User: The target is Regulator of G-protein signaling 3: MKNRLTFLRKRNESPGSNPSCKLDKAMKSVKPTPEEALRWGESLDKLLVHKYGLAAFRAFLRTEFSEENLEFWLACEDYKKIKSQSKMASKAKKIFSEYIAIQSCKEVNLDSYTREHTKENLQNITCSCFDLAQKRIYGLMEKDSYPRFLRSELYVDLVNQKKPNSMSASSS

The starting nanobody, numbered sequentially rather than by an antibody scheme, is: QVQLQESGGGLVQAGGSLRLSCVASGRSFIFYRVVWFRQAPGKERKFVAAIRDDETSYAESVKGRFTISRDNAKNTVHLQMNSLKPEDTAVYYCHSTLRGSLGSYWGKGTQVTVSS

The predicted pose of the binder on its target:
């Protein structure tokens, strides 16, 4: 349904180096079983740890213009794995300028307290610099877009997908 | 506090037009993302149209008939509904995330009834 949308909008989320474009294409190669998709409804955590589930949720968020929330959350997950202080400092500045700064390209929806708290953390960069912001954005997704995803045609079709046949059951 | 309020619903004959408005009040801000949903009796809320900055999107069932637009001077988002059909009958809700506010917000809804 949304395929025609992308040629009508400004080019603001689809540069050639965009990792989400790769994930969207990879989503076509292997579908989950209905049982796997059903487990995503148990918690947002279960959705986000599944490769196909993550790609499906990203695609859903793009239809509502809120994919930056997921991208930020994932960037924070990767940030927490950085061991080098110099790489950590560099990445922290990139995350802030891309997602946190007011009117940034992919600005996520944060209150002024959380934004200021995160800005202050950049004065002494640690692995926890984005923890509060990440928790807030996770909570926003969990209470808002995640329930809508579970009612979306995209998700419902995956849970209810019907196999045209088994390899041995109905055709030669 | 941020509050959303829809207006402009009503009863209209098939083929007619209505213009819905969604206002955000309680503070000065810039709309970030506004989505119109609609809910027919006994059914799930369904996406109608969305606007983020200058980018818009529409459900296929309303494309070409409905136009979403934003007036930042009045802090208002509009949904112009033309060529209305009985199947457009629903409660219409605006939903938004706003810059500088954590969370998401729903209006209380406005009834649109299209008679044949």
């Amino acid at each position: 349904m949304k395929n025609r949308l992308t040629f009508l909008r400004k080019r603001n989320e689809s540069p050639g180096s965009n990792p989400s474009c790769k994930l969207d294409k990879a989503m076509k190669s292997v579908k989950p079983t209905p049982e796997e998709a059903l487990r995503w409804g148990e918690s947002l955590d279960k959705l986000l740890v599944h490769k196909y589930g993550l790609a499906a949720f990203r695609a859903f968020l793009r239809t509502e213009f809120s994919e930056e929330n997921l991208e930020f959350w994932l960037a924070c997950e990767d940030y927490k794995k950085i061991k080098s202080q110099s790489k950590m400092a560099s990445k922290a500045k990139k995350i802030f300028s891309e997602y946190i700064a007011i009117q940034s390209c992919k600005e996520v929806n944060l209150d002024s307290y959380t934004r200021e708290h995160t800005k202050e953390n950049l004065q002494n960069i640690t692995c926890s610099c984005f923890d509060l912001a990440q928790k807030r954005i996770y909570g926003l997704m969990e209470k808002d877009s995640y329930p809508r995803f579970l009612r979306s045609e995209l998700y419902v079709d995956l849970v209810n997908q019907k196999k045209p046949n088994s390899m041995s059951a109905s055709s030669s | 506090q941020v509050q959303l309020q829809e207006s402009g619903g009503g009863l209209v004959q098939a083929g007619g037009s209505l213009r819905l408005s969604c206002v955000a009040s309680g503070r000065s801000f810039i709309f970030y993302r506004v989505v119109w949903f609609r809910q027919a009796p006994g059914k799930e809320r369904k996406f109608v149209a969305a606007i983020r900055d200058d980018e818009t999107s529409y459900a296929e069932s309303v494309k070409g008939r409905f136009t979403i637009s934003r007036d930042n001077a009045k802090n208002t988002v509009h949904l112009q509904m033309n060529s209305l059909k009985p199947e457009d009958t629903a409660v219409y809700y605006c939903h938004s995330t706003l810059r500088g506010s954590l969370g998401s917000y729903w209006g209380k809804g406005t009834q649109v009834t299209v008679s044949s």

Every structure and binding effect here is a computational prediction, with no experimental measurement behind it.

The first round is E55R. In the binder's CDR2, E55 rests against target F65. Is the variant a poorer binder than the starting design?

Expert: No, it is predicted to be far better, and becomes the working design. R55 keeps the F65 contact and forms a salt bridge with target E68. Binder S57 gains a hydrogen bond to the target's T63 backbone, while binder Y32 loses its bond to E68. Reversing the charge probably suits this acidic patch.

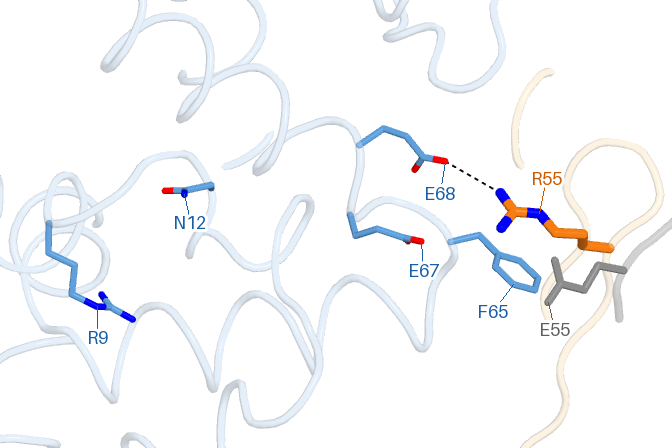
E55R near target F65, E67 and E68, with the old side chain gray, the new one orange and target residues blue. In every panel, a dashed line is a polar contact in that particular model; the text goes by what most predictions agree on, which may be fewer bonds.

User: Next is R33K/R52M. R33, in CDR1, bonds to the target's E64 backbone, touches F65 and S66, and pairs with D144, close to positively charged R148. R52, in CDR2, contacts F65, E68 and the E107 backbone. Is the effect enhancing, neutral or detrimental?

Expert: Strongly detrimental to predicted affinity. The pose shifts: K33 takes up target E68 and the F65 backbone, M52 only leans on E107, and binder F37 and E44 lose target R148 and R151. Neither swap can be blamed alone.

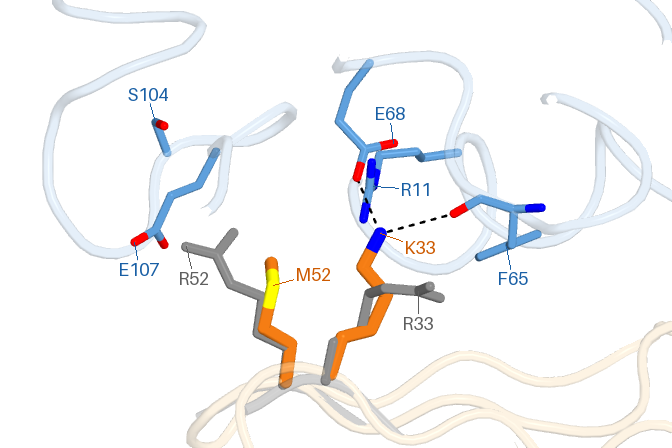
R33K/R52M near target F65, E68 and E107.

User: In CDR3, L98 makes a backbone hydrogen bond to target N109, and G103 grazes N109 and L140. Would L98N/G103Y change binding?

Expert: Yes, modelled binding is weaker. N98 keeps the backbone bond, but Y103 finds no lasting partner, and binder L102 loses target D111. The pair may disturb how the loop sits.

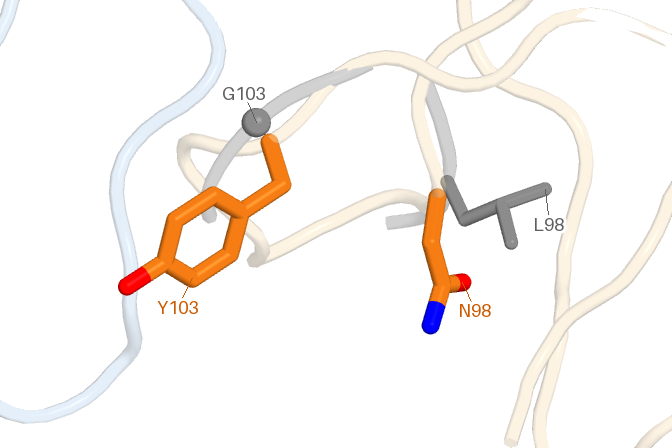
L98N/G103Y, with no target residue close enough to be drawn.

User: R52 lies against target F65, pairs with E68 and bonds to the E107 backbone. R52E: good idea or bad idea for binding?

Expert: Bad idea; predicted binding drops sharply, and no reliable pose emerges. Glutamate would put a negative charge beside target E68 and E107, probably turning attraction into repulsion.

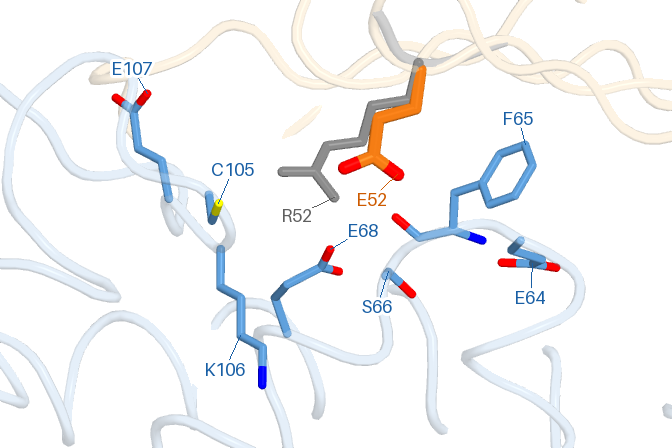
R52E laid onto the earlier pose, near target F65, E68 and E107.

User: S104, in CDR3, hydrogen bonds to target D144. Is the S104R variant a poorer binder than the working design?

Expert: Yes, it is predicted to be poorer, even though R104 forms a salt bridge with D144. It also presses against target K143, so like charge or extra bulk may outweigh the new pairing.

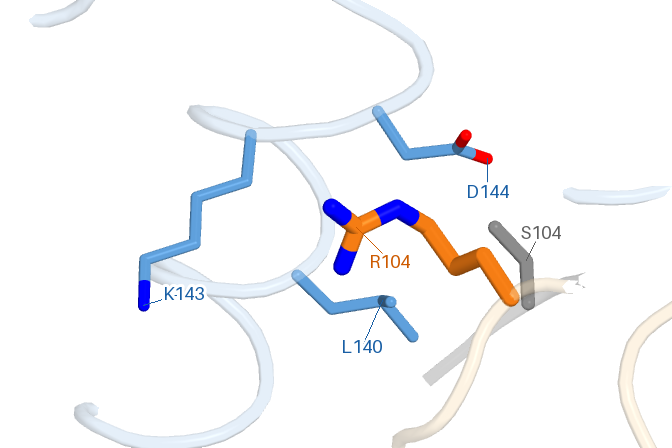
S104R near target L140, K143 and D144.

User: T97, also in CDR3, just brushes target N109. How would you classify T97K: enhancing, neutral or detrimental?

Expert: Heavily detrimental in the prediction, with no dependable placement of the binder. There are no new contacts to interpret, though burying a charge near target L140 could be costly.

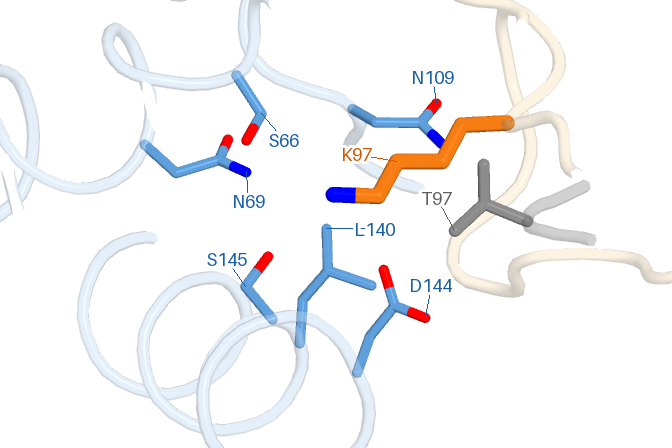
T97K near target N109, L140 and D144.

User: Back to R52, with its contacts to target F65, E68 and the E107 backbone. Would R52W bind any differently?

Expert: Yes, it is expected to bind much more weakly, and its pose is uncertain. Tryptophan could in principle stack on F65, but it cannot supply the positive charge that probably matters beside E68.

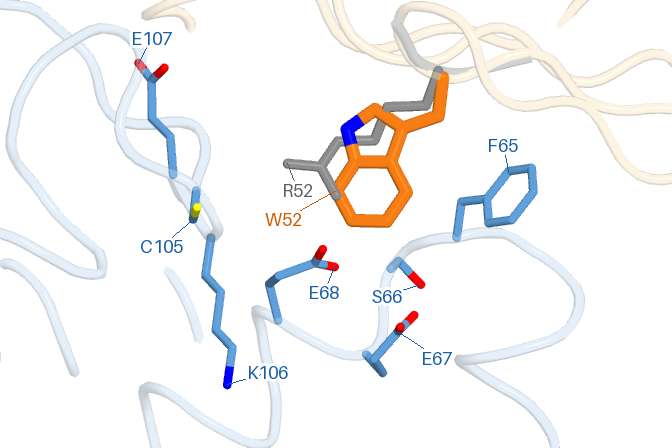
R52W laid onto the earlier pose, near target F65, E68 and E107.

User: R99, in CDR3, forms a salt bridge with target E107. Is R99Q a good or bad idea?

Expert: Bad idea; computed affinity falls. Q99 merely skims target N109, and the salt bridge is gone. A neutral polar group apparently cannot stand in for the charge.

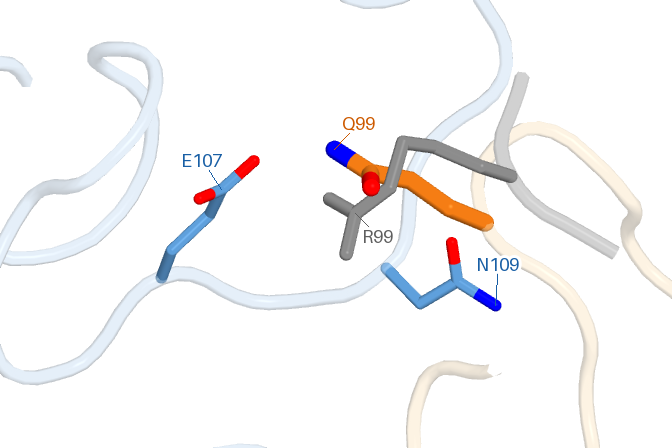
R99Q near target E107 and N109.

User: T97 makes glancing contact with target N109, and S101 bonds to that residue through its backbone. Is T97L/S101E a poorer binder?

Expert: No, it is predicted to be better, and both swaps join the working design. L97 settles against target L140, while E101 gives up the N109 bond and hardly reaches L110. Binder V35 now meets target E64, and binder Y32 loses its bond to the E107 backbone. Added hydrophobic packing is a plausible cause, but the swaps' contributions cannot be separated.

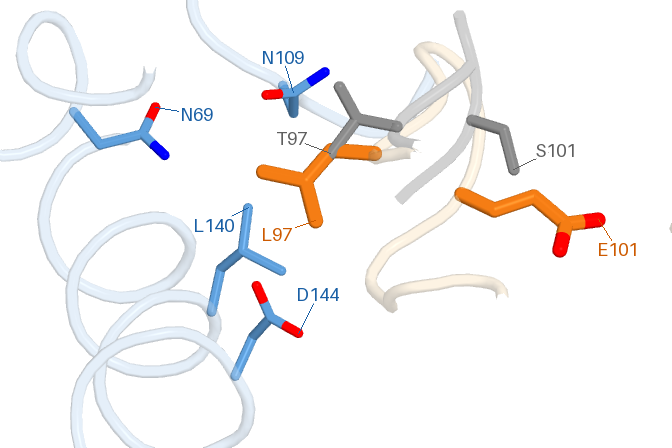
T97L/S101E near target N109, L140 and D144.

User: S57, in CDR2, sits against target F65. Is S57G enhancing, neutral or detrimental?

Expert: Detrimental, by prediction. Without a side chain, G57 scarcely reaches F65. Binder Y32 regains the target's E107 backbone, but binder V35 loses E64. Even serine's small side chain seems to help enclose the F65 ring.

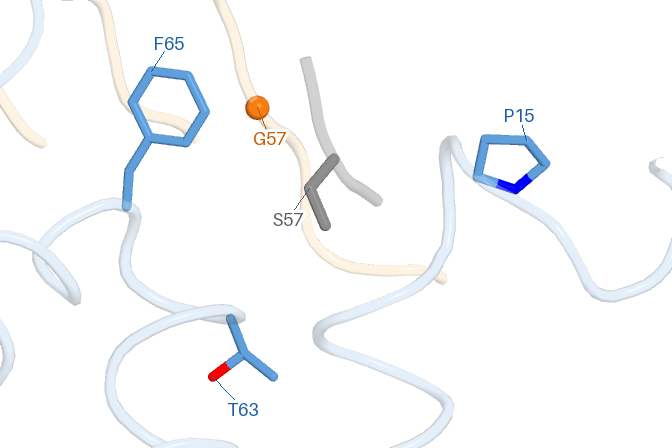
S57G near target T63 and F65.

User: R33 bonds to the target's E64 backbone and lies against F65 and S66, near R148. Would R33N make any difference to binding?

Expert: Yes, predicted binding is much stronger, so N33 enters the working design. It keeps the E64 backbone bond without placing a positive charge near target R148, which may explain the gain. Elsewhere, binder Y32 bonds to the E107 backbone, R55 pairs with E68, and L102 takes over from L97 against target L140.

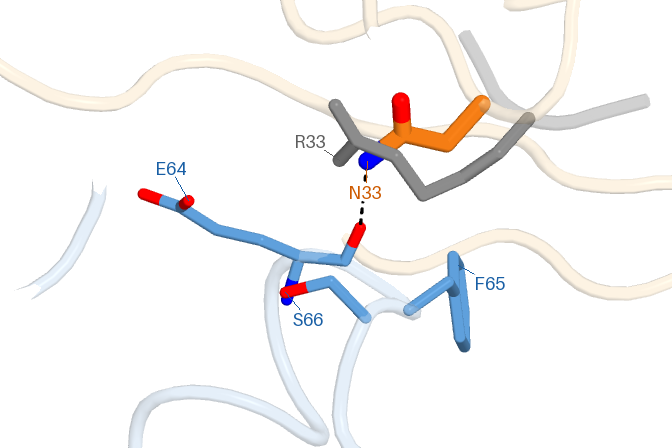
R33N near target E64, F65 and S66.

User: R55 now touches target F65 and pairs with E67 and E68, while S104 nestles against D144 and hydrogen bonds to it. R55S/S104G: good idea or bad?

Expert: Bad idea; modelled binding falls steeply. S55 keeps F65 but loses the salt bridges, and G104 only grazes target L140 and D144. Either loss of polar contact could be responsible, or both.

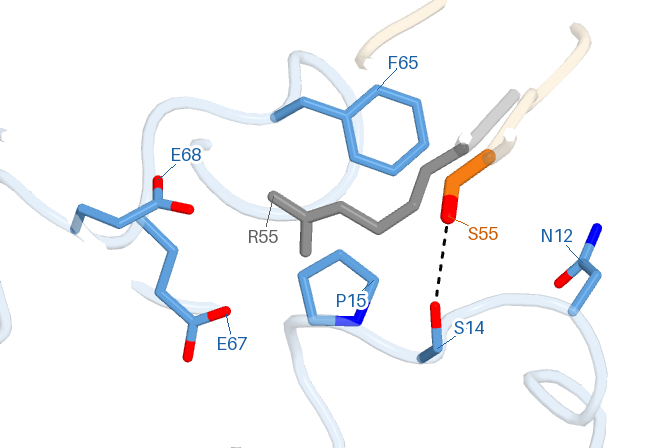
R55S near target F65, E67 and E68.

User: T56, in CDR2, has only slight contact with target F65. Is T56Q a poorer binder?

Expert: No, it is predicted to be about equivalent, and the working design keeps T56. Q56 just brushes target P15 and F65, suggesting that this side chain contributes little.

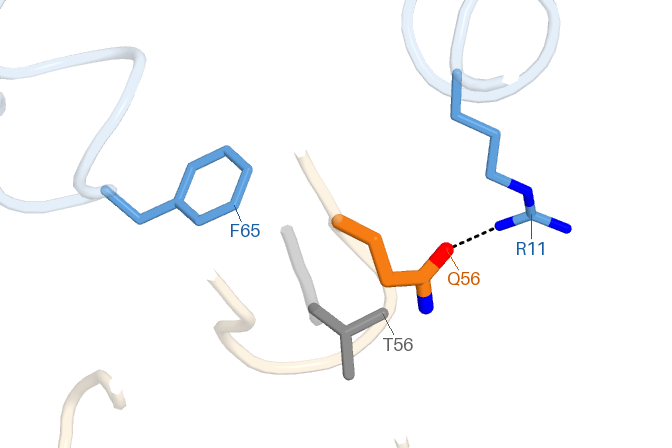
T56Q near target R11 and F65.

User: R52 and R55 both lie on target F65 and pair with E68. R52 also bonds to the F65 backbone, and R55 reaches E67. How would you classify R52F/R55V?

Expert: Severely detrimental to predicted binding, with no trustworthy pose. Hydrophobic side chains might suit F65, but they leave the neighboring glutamates without these positive partners, which is the likely problem.

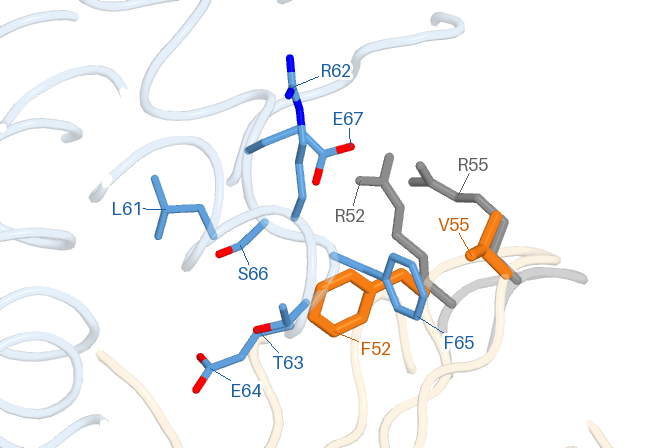
R52F/R55V laid onto the earlier pose, near target E64, F65 and E67.

User: N33 hydrogen bonds to the target's E64 backbone, and I51, in CDR2, lightly touches F65. Would N33P/I51L bind differently?

Expert: Yes, far more weakly in the model. P33 leans on F65 but cannot donate a hydrogen bond, L51 remains marginal, and binder Y32 loses the target's E107 backbone. Proline is the likelier cause, although the swaps are not isolated.

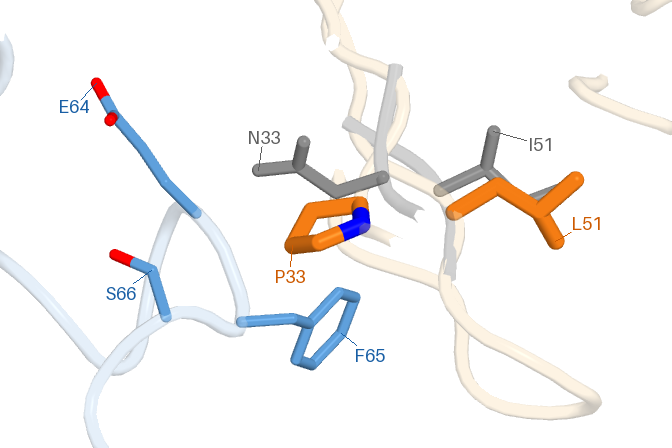
N33P/I51L near target E64, F65 and S66.

User: Again starting from N33 and its bond to the target's E64 backbone, is N33D a good or bad idea?

Expert: Bad idea; expected affinity plunges, and the binder has no convincing placement. Aspartate is nearly the same shape, but it lacks the amide donor and brings negative charge toward E64. Small size alone seems insufficient here.

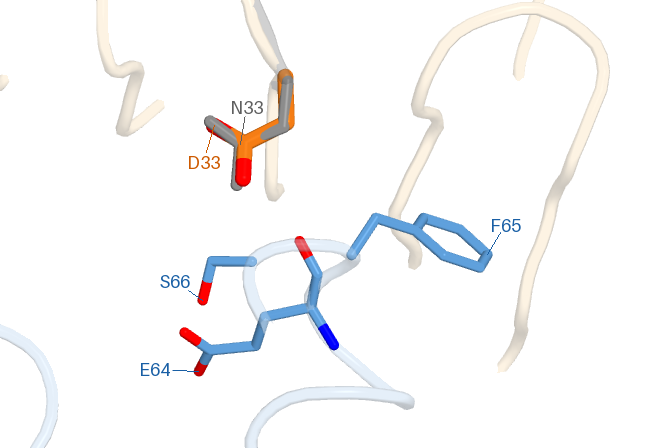
N33D laid onto the earlier pose, near target E64, F65 and S66.

User: L97 now rests on target N109, and S104 still touches and bonds to D144. Is L97V/S104G a poorer binder?

Expert: Yes, much poorer by prediction. V97 contacts target N109 and L140, but G104 loses the D144 bond and binder L102 loses L140. New contacts from binder Y32, R52 and G100 do not compensate. Both variants containing S104G fare badly, which points toward the serine without proving it.

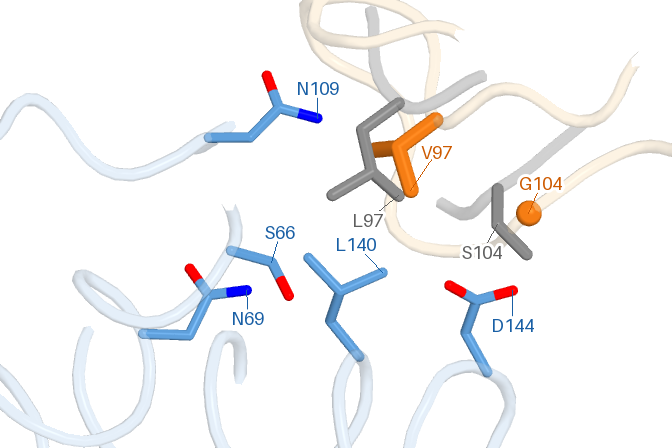
L97V/S104G near target N109, L140 and D144.

User: R52 lies against target F65, bonds to its backbone and pairs with E68. Is R52V enhancing, neutral or detrimental?

Expert: Highly detrimental to computed affinity, with no credible pose. Valine is short, uncharged and has no side-chain donor. Together with the other replacements here, this suggests that the site needs arginine's reach and charge.

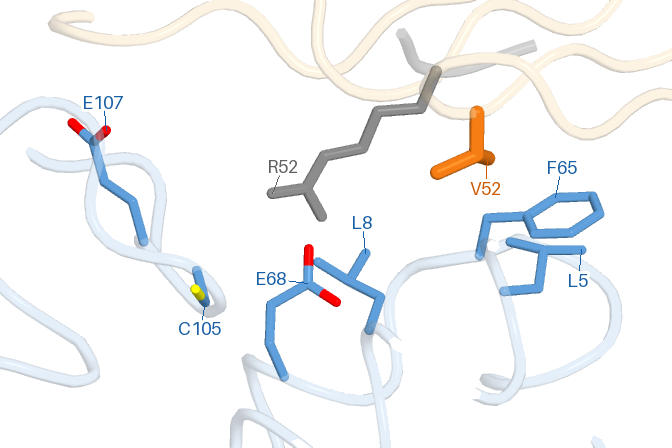
R52V near target F65, E68 and E107.

User: Which design comes out best, and what does this target want from a binder?

Expert: The best carries R33N/E55R/T97L/S101E. It has a confidently modelled interface and is predicted to bind far better than the start.

Its sequence is: QVQLQESGGGLVQAGGSLRLSCVASGRSFIFYNVVWFRQAPGKERKFVAAIRDDRTSYAESVKGRFTISRDNAKNTVHLQMNSLKPEDTAVYYCHSLLRGELGSYWGKGTQVTVSS

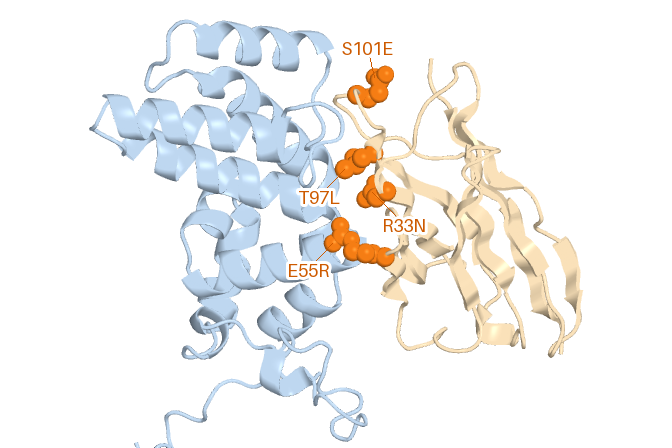
The final complex, with the target pale blue, the binder pale orange and the changed side chains as orange spheres.

The predictions favor positive charge aimed at the target's glutamates: binder R52 and R55 at E68 and E67, and R99 at E107. Target F65 is best surrounded, with those CDR2 arginines, A50 and S57 all against it. Binder position 33 favors a compact, neutral hydrogen bond donor for the E64 backbone.

Toward target D144, the models favor small, polar S104 alongside H95, while binder F37 covers R148. Hydrophobic L97 rests on target N109, and L102 on D111, R136 and L140, though the gain from L97 is not separated from E101. Binder position 56 tolerates glutamine.

The predictions argue against replacing R52, neutralizing R99, putting arginine at 104 or lysine at 97, and using aspartate at 33 or glycine at 57. Glycine at 104 and proline at 33 also look unfavorable, though each appears only alongside another swap.